User: The target is an EthD domain-containing protein: MPAIITVAYPRPSGEVKFDLQYYLDKHMPLVSKTWGPSGLKSWTITEHSEGPYVIQAILQWESAGAFGTAAATEGGKEIFADVPNFTDLQPIVLTGEVKGTWSA

The starting nanobody, numbered sequentially along its chain, is: DVQLVESGGGLVQPGGSLRLSCAASGFTFSIIIQGWFRQAPGKEREFIGSILVSNGQTFYAVSEKGRFTISRDNSKNTLYLQMNSLRPEDTAVYYCAALAQYGRRVDLYWGQGTLVTVSS

Folding the sequences together gives this model.
Amino acid sequence: MPAIITVAYPRPSGEVKFDLQYYLDKHMPLVSKTWGPSGLKSWTITEHSEGPYVIQAILQWESAGAFGTAAATEGGKEIFADVPNFTDLQPIVLTGEVKGTWSA
Amino acid sequence: DVQLVESGGGLVQPGGSLRLSCAASGFTFSIIIQGWFRQAPGKEREFIGSILVSNGQTFYAVSEKGRFTISRDNSKNTLYLQMNSLRPEDTAVYYCAALAQYGRRVDLYWGQGTLVTVSS
Repeated sequence: MPAIITVAYPRPSGEVKFDLQYYLDKHMPLVSKTWGPSGLKSWTITEHSEGPYVIQAILQWESAGAFGTAAATEGGKEIFADVPNFTDLQPIVLTGEVKGTWSA
Repeated sequence: DVQLVESGGGLVQPGGSLRLSCAASGFTFSIIIQGWFRQAPGKEREFIGSILVSNGQTFYAVSEKGRFTISRDNSKNTLYLQMNSLRPEDTAVYYCAALAQYGRRVDLYWGQGTLVTVSS
């Protein structure tokens, strides 16, 4: 079953430390290269000017199991080790099975 | 170095329950994510679910939804897997895995596994 993994970075009470340019130019290309062969199908990044989260990543995967397996590889190690290069925020992670879609 | 030791495996009848533990030990580390996998004889290793240690959020493979629950006791550095309504096809060696950080270095660690047998 296709799955969506949502990674959202909470808005801190103080200064937001999130290097969006690095995230888009370095981190997410690393994710694509590393996890594309393992079942990652697409990603979309949103920046939020208001609300409880500042950055959201929406990751489409072949399945939640594909994500779990991919995270347990050497490539997963490299991806998680890169996080301090763009943020000190602690993200939330949501996992959902796709139950419907529509496209225009 | 991080060591992961699984325990709690054993023989259980179908419909039964079992709670697995994975104690993490070592010097000066923080666990980013910790999770459970299993491998049945003749099959590939299968993801069950994991927990993001910083905020306690869990995520599961779809096939295990509703029967298995992951939790963590941060004071004991121990991950748990509560397995209910066990079936013969749940027979496997269950492995704990952790992605742990030491300074700027991140490493992936695996336990030795604990055998769960569900016999009809």

Every structure and outcome here is a computed prediction, with nothing measured in a lab.

What does I33V in the binder's CDR1 do?

Reply: Predicted affinity is higher than for the starting design. I33 has no steady contact with the target, whereas V33 sits against target A71 and A72, and binder L99 gains contact with target G76. Losing one carbon probably lets the binder settle closer to this alanine-rich helix. This design becomes the incumbent, the best so far, on which the next mutation is made.

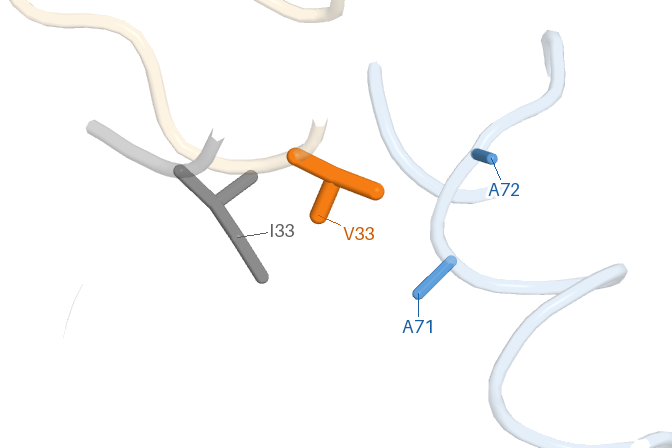
I33V is shown with the old side chain in gray, the new one in orange, and target A71 and A72 in blue. Only one of the repeated predictions is pictured each time, with dashes for its possible hydrogen bonds; the text follows the consensus of the predictions, so the two can differ.

User: What about Q101R in CDR3?

Reply: It gives higher predicted affinity and is carried forward. The glutamine makes no lasting contact, while the arginine hydrogen-bonds to the backbone of target F80. Its longer side chain, tipped with hydrogen-bond donors, plausibly spans a gap that glutamine cannot.

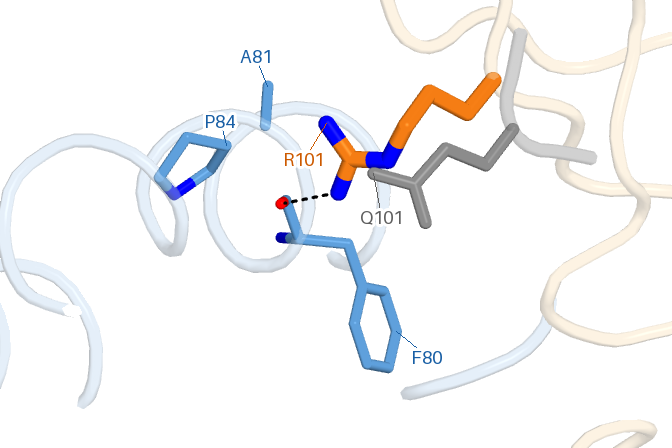
Q101R is shown with target F80, A81 and P84.

User: How does S54A/Q57N in CDR2 fare?

Reply: Predicted affinity is much higher, and both mutations join the incumbent. Q57 hydrogen-bonds to target T95; the shorter N57 instead bonds to the backbone of target V93 and rests against that residue. A54 grazes target Q90, where S54 has no steady partner. Binder N55 also gains a hydrogen bond to the backbone of target P91 and contact with V93. The loop seems to fit the target's strand better, though this trial cannot divide the credit between the mutations.

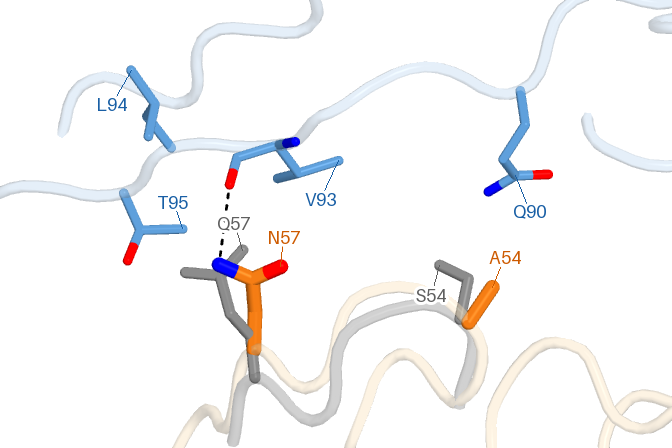
S54A/Q57N is shown with target Q90, V93, L94 and T95.

User: And L99I in CDR3?

Reply: Predicted affinity is about the same, so the incumbent keeps L99. Both isomers lie against target A72, G76, K77 and F80, suggesting that either fills this space. Elsewhere, binder N57 picks up target T95, while binder L108 loses target K77.

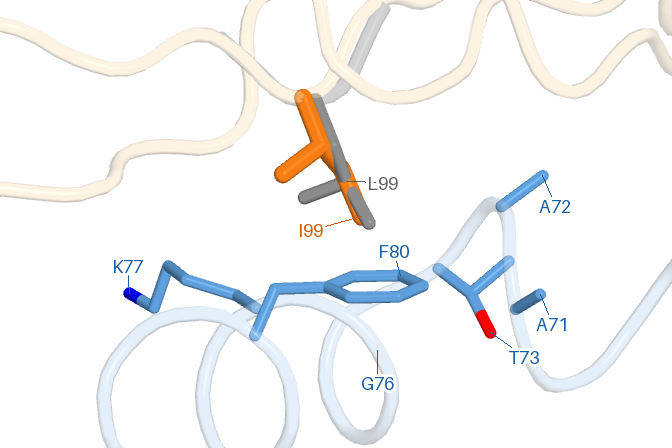
L99I is shown with target A71, A72, T73, G76, K77 and F80.

User: What happens with N57S in CDR2?

Reply: The result is much lower predicted affinity, and N57 stays. Serine only brushes target V93, losing asparagine's packing and backbone hydrogen bond. Binder N55 takes over a bond to that backbone but gives up its own bond to target P91 and its packing against V93. The shorter side chain appears to unsettle its neighbor too.

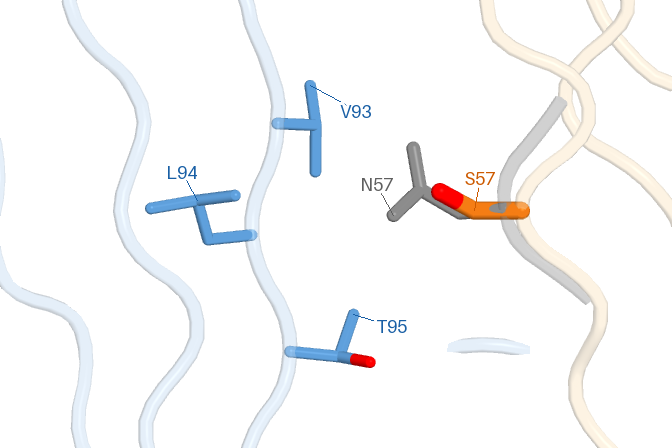
N57S is shown with target V93, L94 and T95.

User: What does N55E do in the same loop?

Reply: Predicted affinity is higher, making this the new incumbent. Glutamate trades asparagine's hydrogen bond to the backbone of target P91 for one to target Q90, while staying against V93. Binder L52 also gains contact with target F67. A longer hydrogen-bond acceptor may suit the amide of Q90.

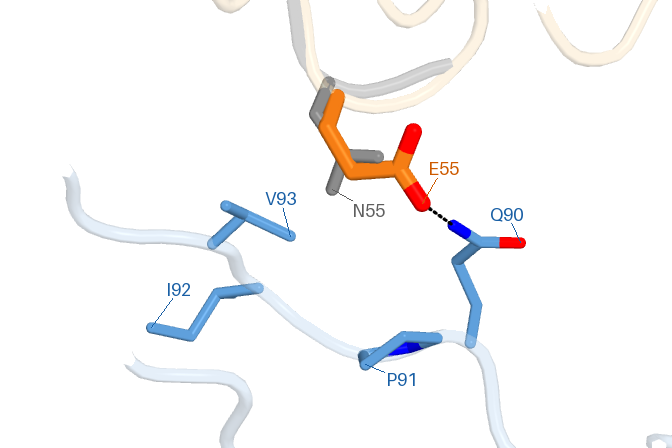
N55E is shown with target Q90, P91, I92 and V93.

User: What about L99F in CDR3?

Reply: Predicted affinity is much lower, so L99 remains. Leucine nestles among target A72, G76, K77 and F80, but the phenylalanine variant cannot be placed reliably on the target. Since isoleucine is tolerated, the ring may simply be too bulky.

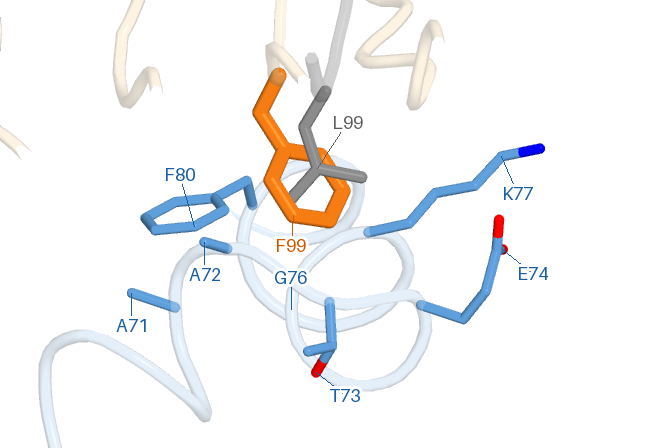
L99F is shown with target residues including A72, G76, K77 and F80.

User: How does V106G in CDR3 turn out?

Reply: It has much lower predicted affinity and is dropped. Valine presses against target K77, F80 and A81, whereas glycine only skims K77 and A81. Binder L52 also loses target F67, and binder L99 loses target A72. Removing the side chain probably costs hydrophobic contact and loosens the loop.

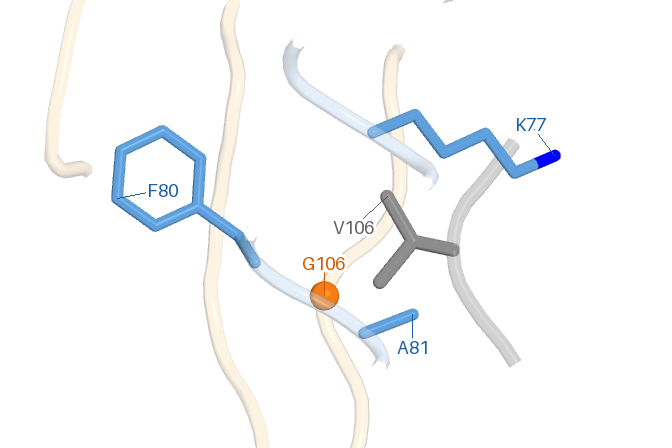
V106G is shown with target K77, F80 and A81.

User: And A54S/R101M, across CDR2 and CDR3?

Reply: Together they give much lower predicted affinity, and neither is kept. S54 loses alanine's faint contact with target Q90. M101 just brushes target F80, without arginine's backbone hydrogen bond there or its contact with target P84, and binder L52 loses target F67. Methionine's inability to donate that bond is a plausible cause, but neither mutation is tested alone.

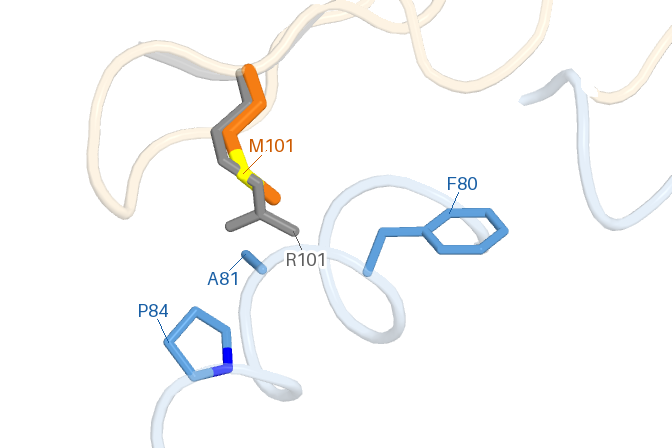
R101M is shown with target F80, A81 and P84.

User: What does S50R in CDR2 do?

Reply: Predicted affinity is much lower, and the incumbent stands. Serine hydrogen-bonds to the backbone of target G68, while the arginine variant has no dependable modelled arrangement. Glycine lets a partner come very close to a helix, so there is probably little room for arginine.

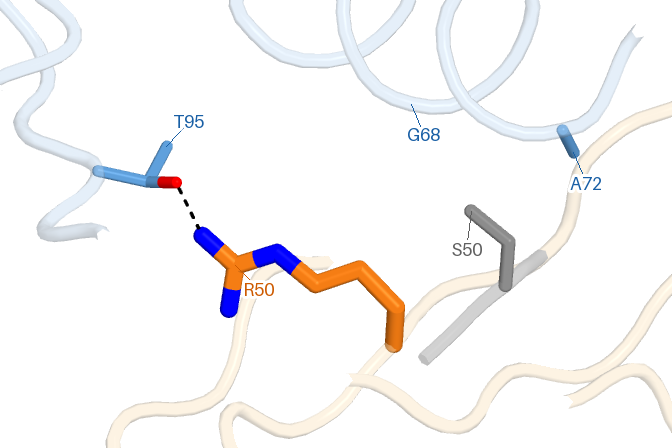
S50R is shown with target G68, A72 and T95.

User: What about the combination S50R/L52I?

Reply: This too gives much lower predicted affinity and is set aside. In the incumbent, S50 bonds to target G68 and L52 lies against target F67 and V93; the variant's placement is too uncertain to read contacts from. S50R alone already has a large cost, so the effect of L52I is unknown.

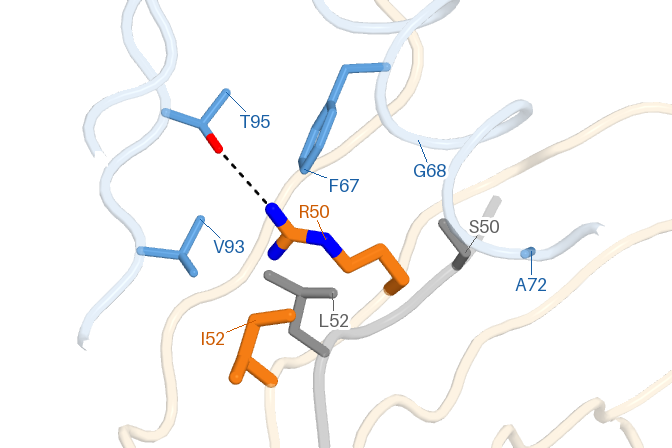
S50R/L52I is shown with target F67, G68, A72, V93 and T95.

User: How does E55R/R104H, in CDR2 and CDR3, compare?

Reply: Its predicted affinity is lower, so both are left behind. R55 hydrogen-bonds to the backbones of target Q90 and P91 but lacks glutamate's packing against V93, and binder L52 loses target F67. R104 lightly touches target A81 and N85, and H104 only A81. Either mutation could be responsible, and the new backbone bonds evidently do not compensate.

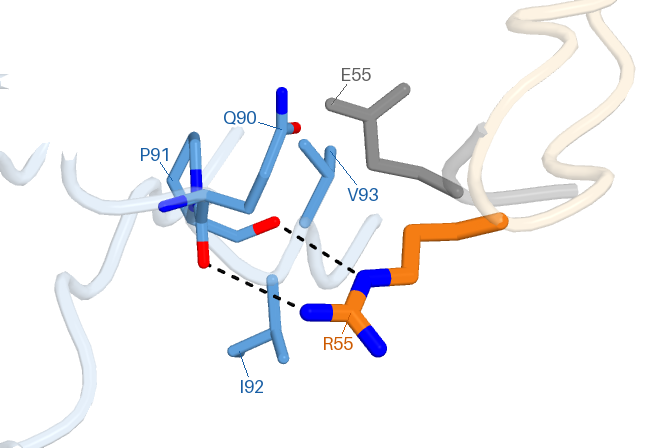
E55R is shown with target Q90, P91, I92 and V93.

User: What happens with F59I in CDR2?

Reply: Predicted affinity is lower, and F59 is retained. The ring spans target A64, F67 and G68 on a helix and T95 on a strand, while isoleucine reaches only the helix residues. Binder V33 also loses target A71 and F80, and binder S50 loses its bond to G68. The larger ring may help seat this whole face.

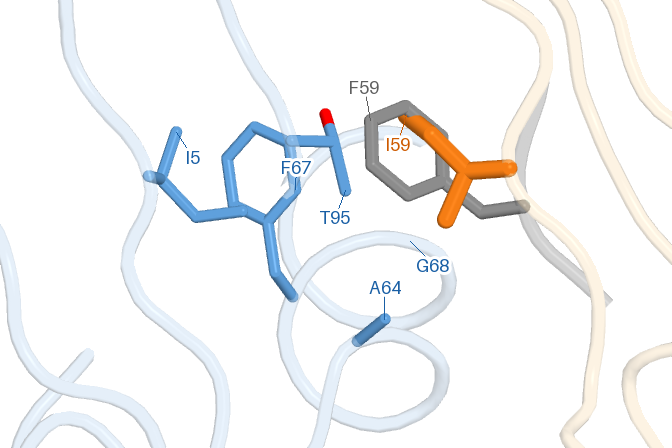
F59I is shown with target I5, A64, F67, G68 and T95.

User: And F59Y?

Reply: Predicted affinity is essentially unchanged, so the incumbent keeps F59. Tyrosine preserves the ring's contacts and adds a hydrogen bond to target T95. That bond may only repay the cost of taking the hydroxyl out of water.

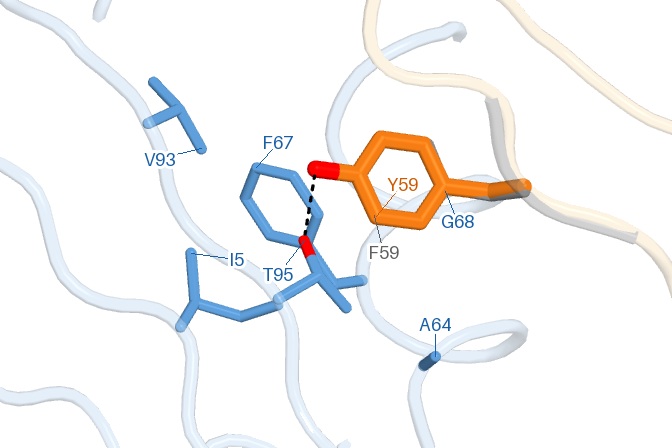
F59Y is shown with target I5, A64, F67, G68, V93 and T95.

User: What does D107W in CDR3 do?

Reply: It leaves predicted affinity lower and is not adopted. Both side chains make only glancing contact with target K77, and binder L52 loses target F67. The local contacts do not explain the result, although losing a negative charge near the lysine could matter.

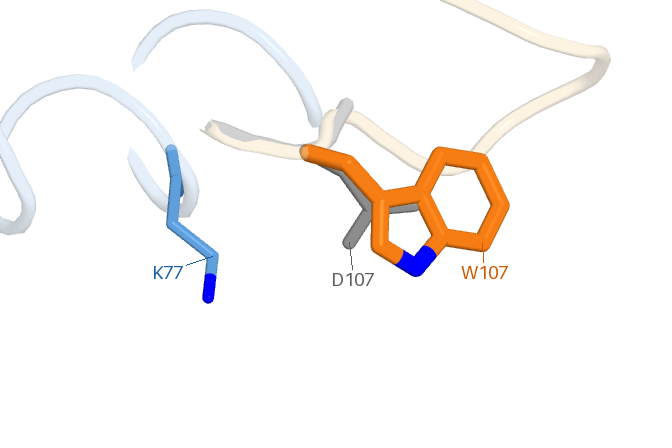
D107W is shown with target K77.

User: What about E55L in CDR2?

Reply: Predicted affinity is lower, so E55 stays. Leucine lies against target I92 and V93 but cannot make glutamate's hydrogen bond to Q90, and binder L52 again loses target F67. A polar contact seems more useful here than added hydrophobic surface.

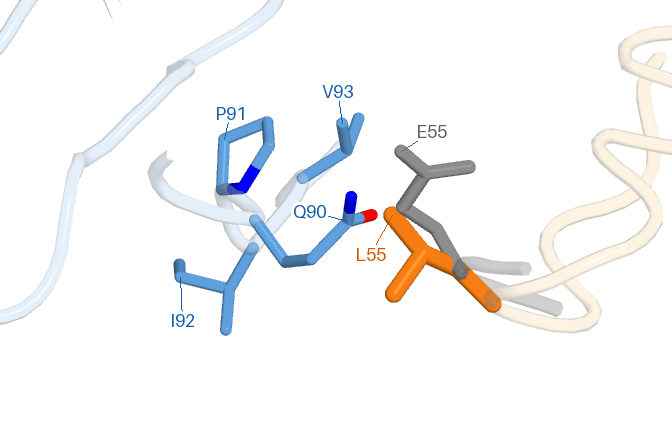
E55L is shown with target Q90, P91, I92 and V93.

User: How does N57S fare now that the binder carries E55?

Reply: Predicted affinity is lower, though by less than before, and N57 remains. This time serine keeps the hydrogen bond to the backbone of target V93, but it still lacks asparagine's packing there. The two trials suggest that both interactions contribute.

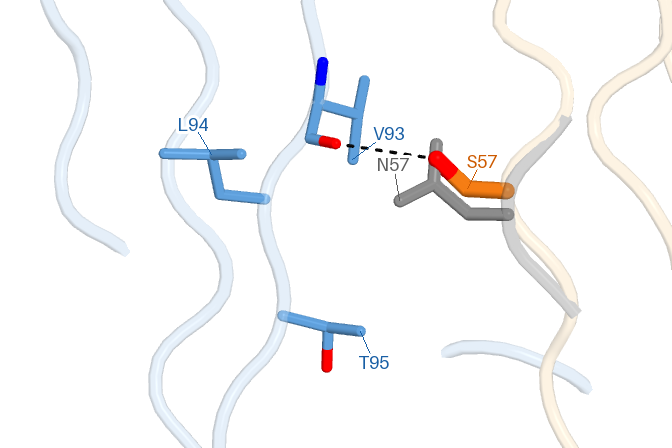
N57S is shown with target V93, L94 and T95.

User: What happens with S50F in CDR2?

Reply: Much lower predicted affinity follows, and S50 is kept. The ring contacts target F67, G68 and A71 but forfeits serine's backbone bond to G68. Binder D107 gains a salt bridge with target K77, yet binder V33, L52 and E55 lose their links to target A71, F67 and Q90, respectively. As with arginine, bulk here probably disrupts the close fit.

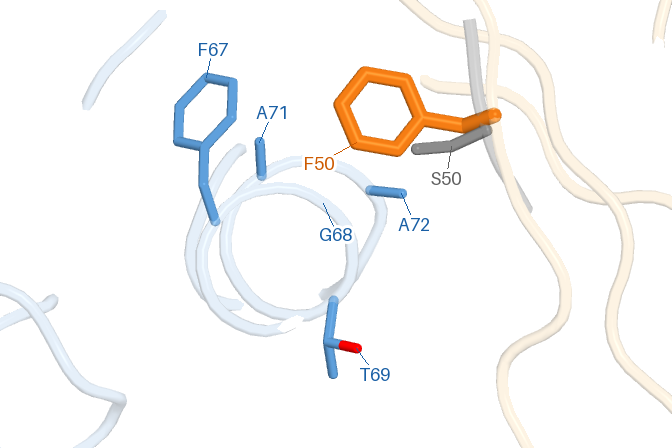
S50F is shown with target F67, G68, T69, A71 and A72.

User: And L108N in CDR3?

Reply: Predicted affinity is lower, leaving the incumbent in place. Leucine covers target T73, E74 and K77, while asparagine keeps only K77, and binder L99 loses target A72. Leucine likely suits the nonpolar parts of these polar residues better than an amide does.

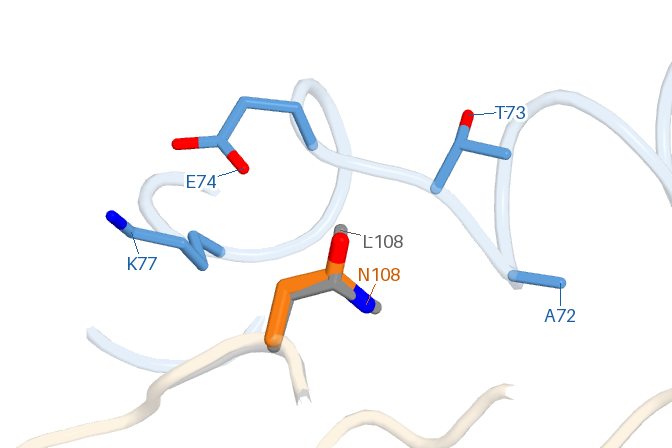
L108N is shown with target A72, T73, E74 and K77.

User: Which design is best overall, and what does this target want from a binder?

Reply: The best carries I33V/S54A/N55E/Q57N/Q101R, with a confidently modelled interface and much higher predicted affinity than the start: DVQLVESGGGLVQPGGSLRLSCAASGFTFSIIVQGWFRQAPGKEREFIGSILVAEGNTFYAVSEKGRFTISRDNSKNTLYLQMNSLRPEDTAVYYCAALARYGRRVDLYWGQGTLVTVSS

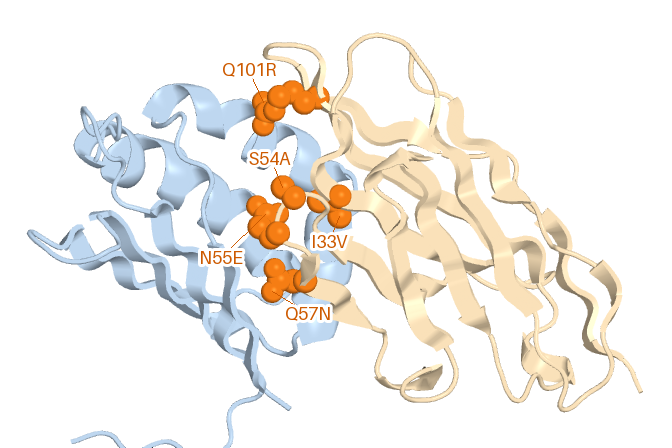
The final complex is shown with the target in pale blue, the binder in pale orange, and side chains that differ from the start as orange spheres.

The predictions favor closely fitting nonpolar side chains against the target's helices: valine at binder positions 33 and 106, leucine or isoleucine at 99, and leucine at 108. At binder position 59, they favor phenylalanine or tyrosine bridging helix and strand.

They also favor polar side chains of suitable reach. Binder S50, N57 and R101 bond to the backbones of target G68, V93 and F80, respectively, and binder E55 bonds to target Q90.

On the binder, the predictions argue against bulk at 50, phenylalanine at 99, leucine at 55, tryptophan at 107, asparagine at 108, and smaller side chains at 57, 59 or 106.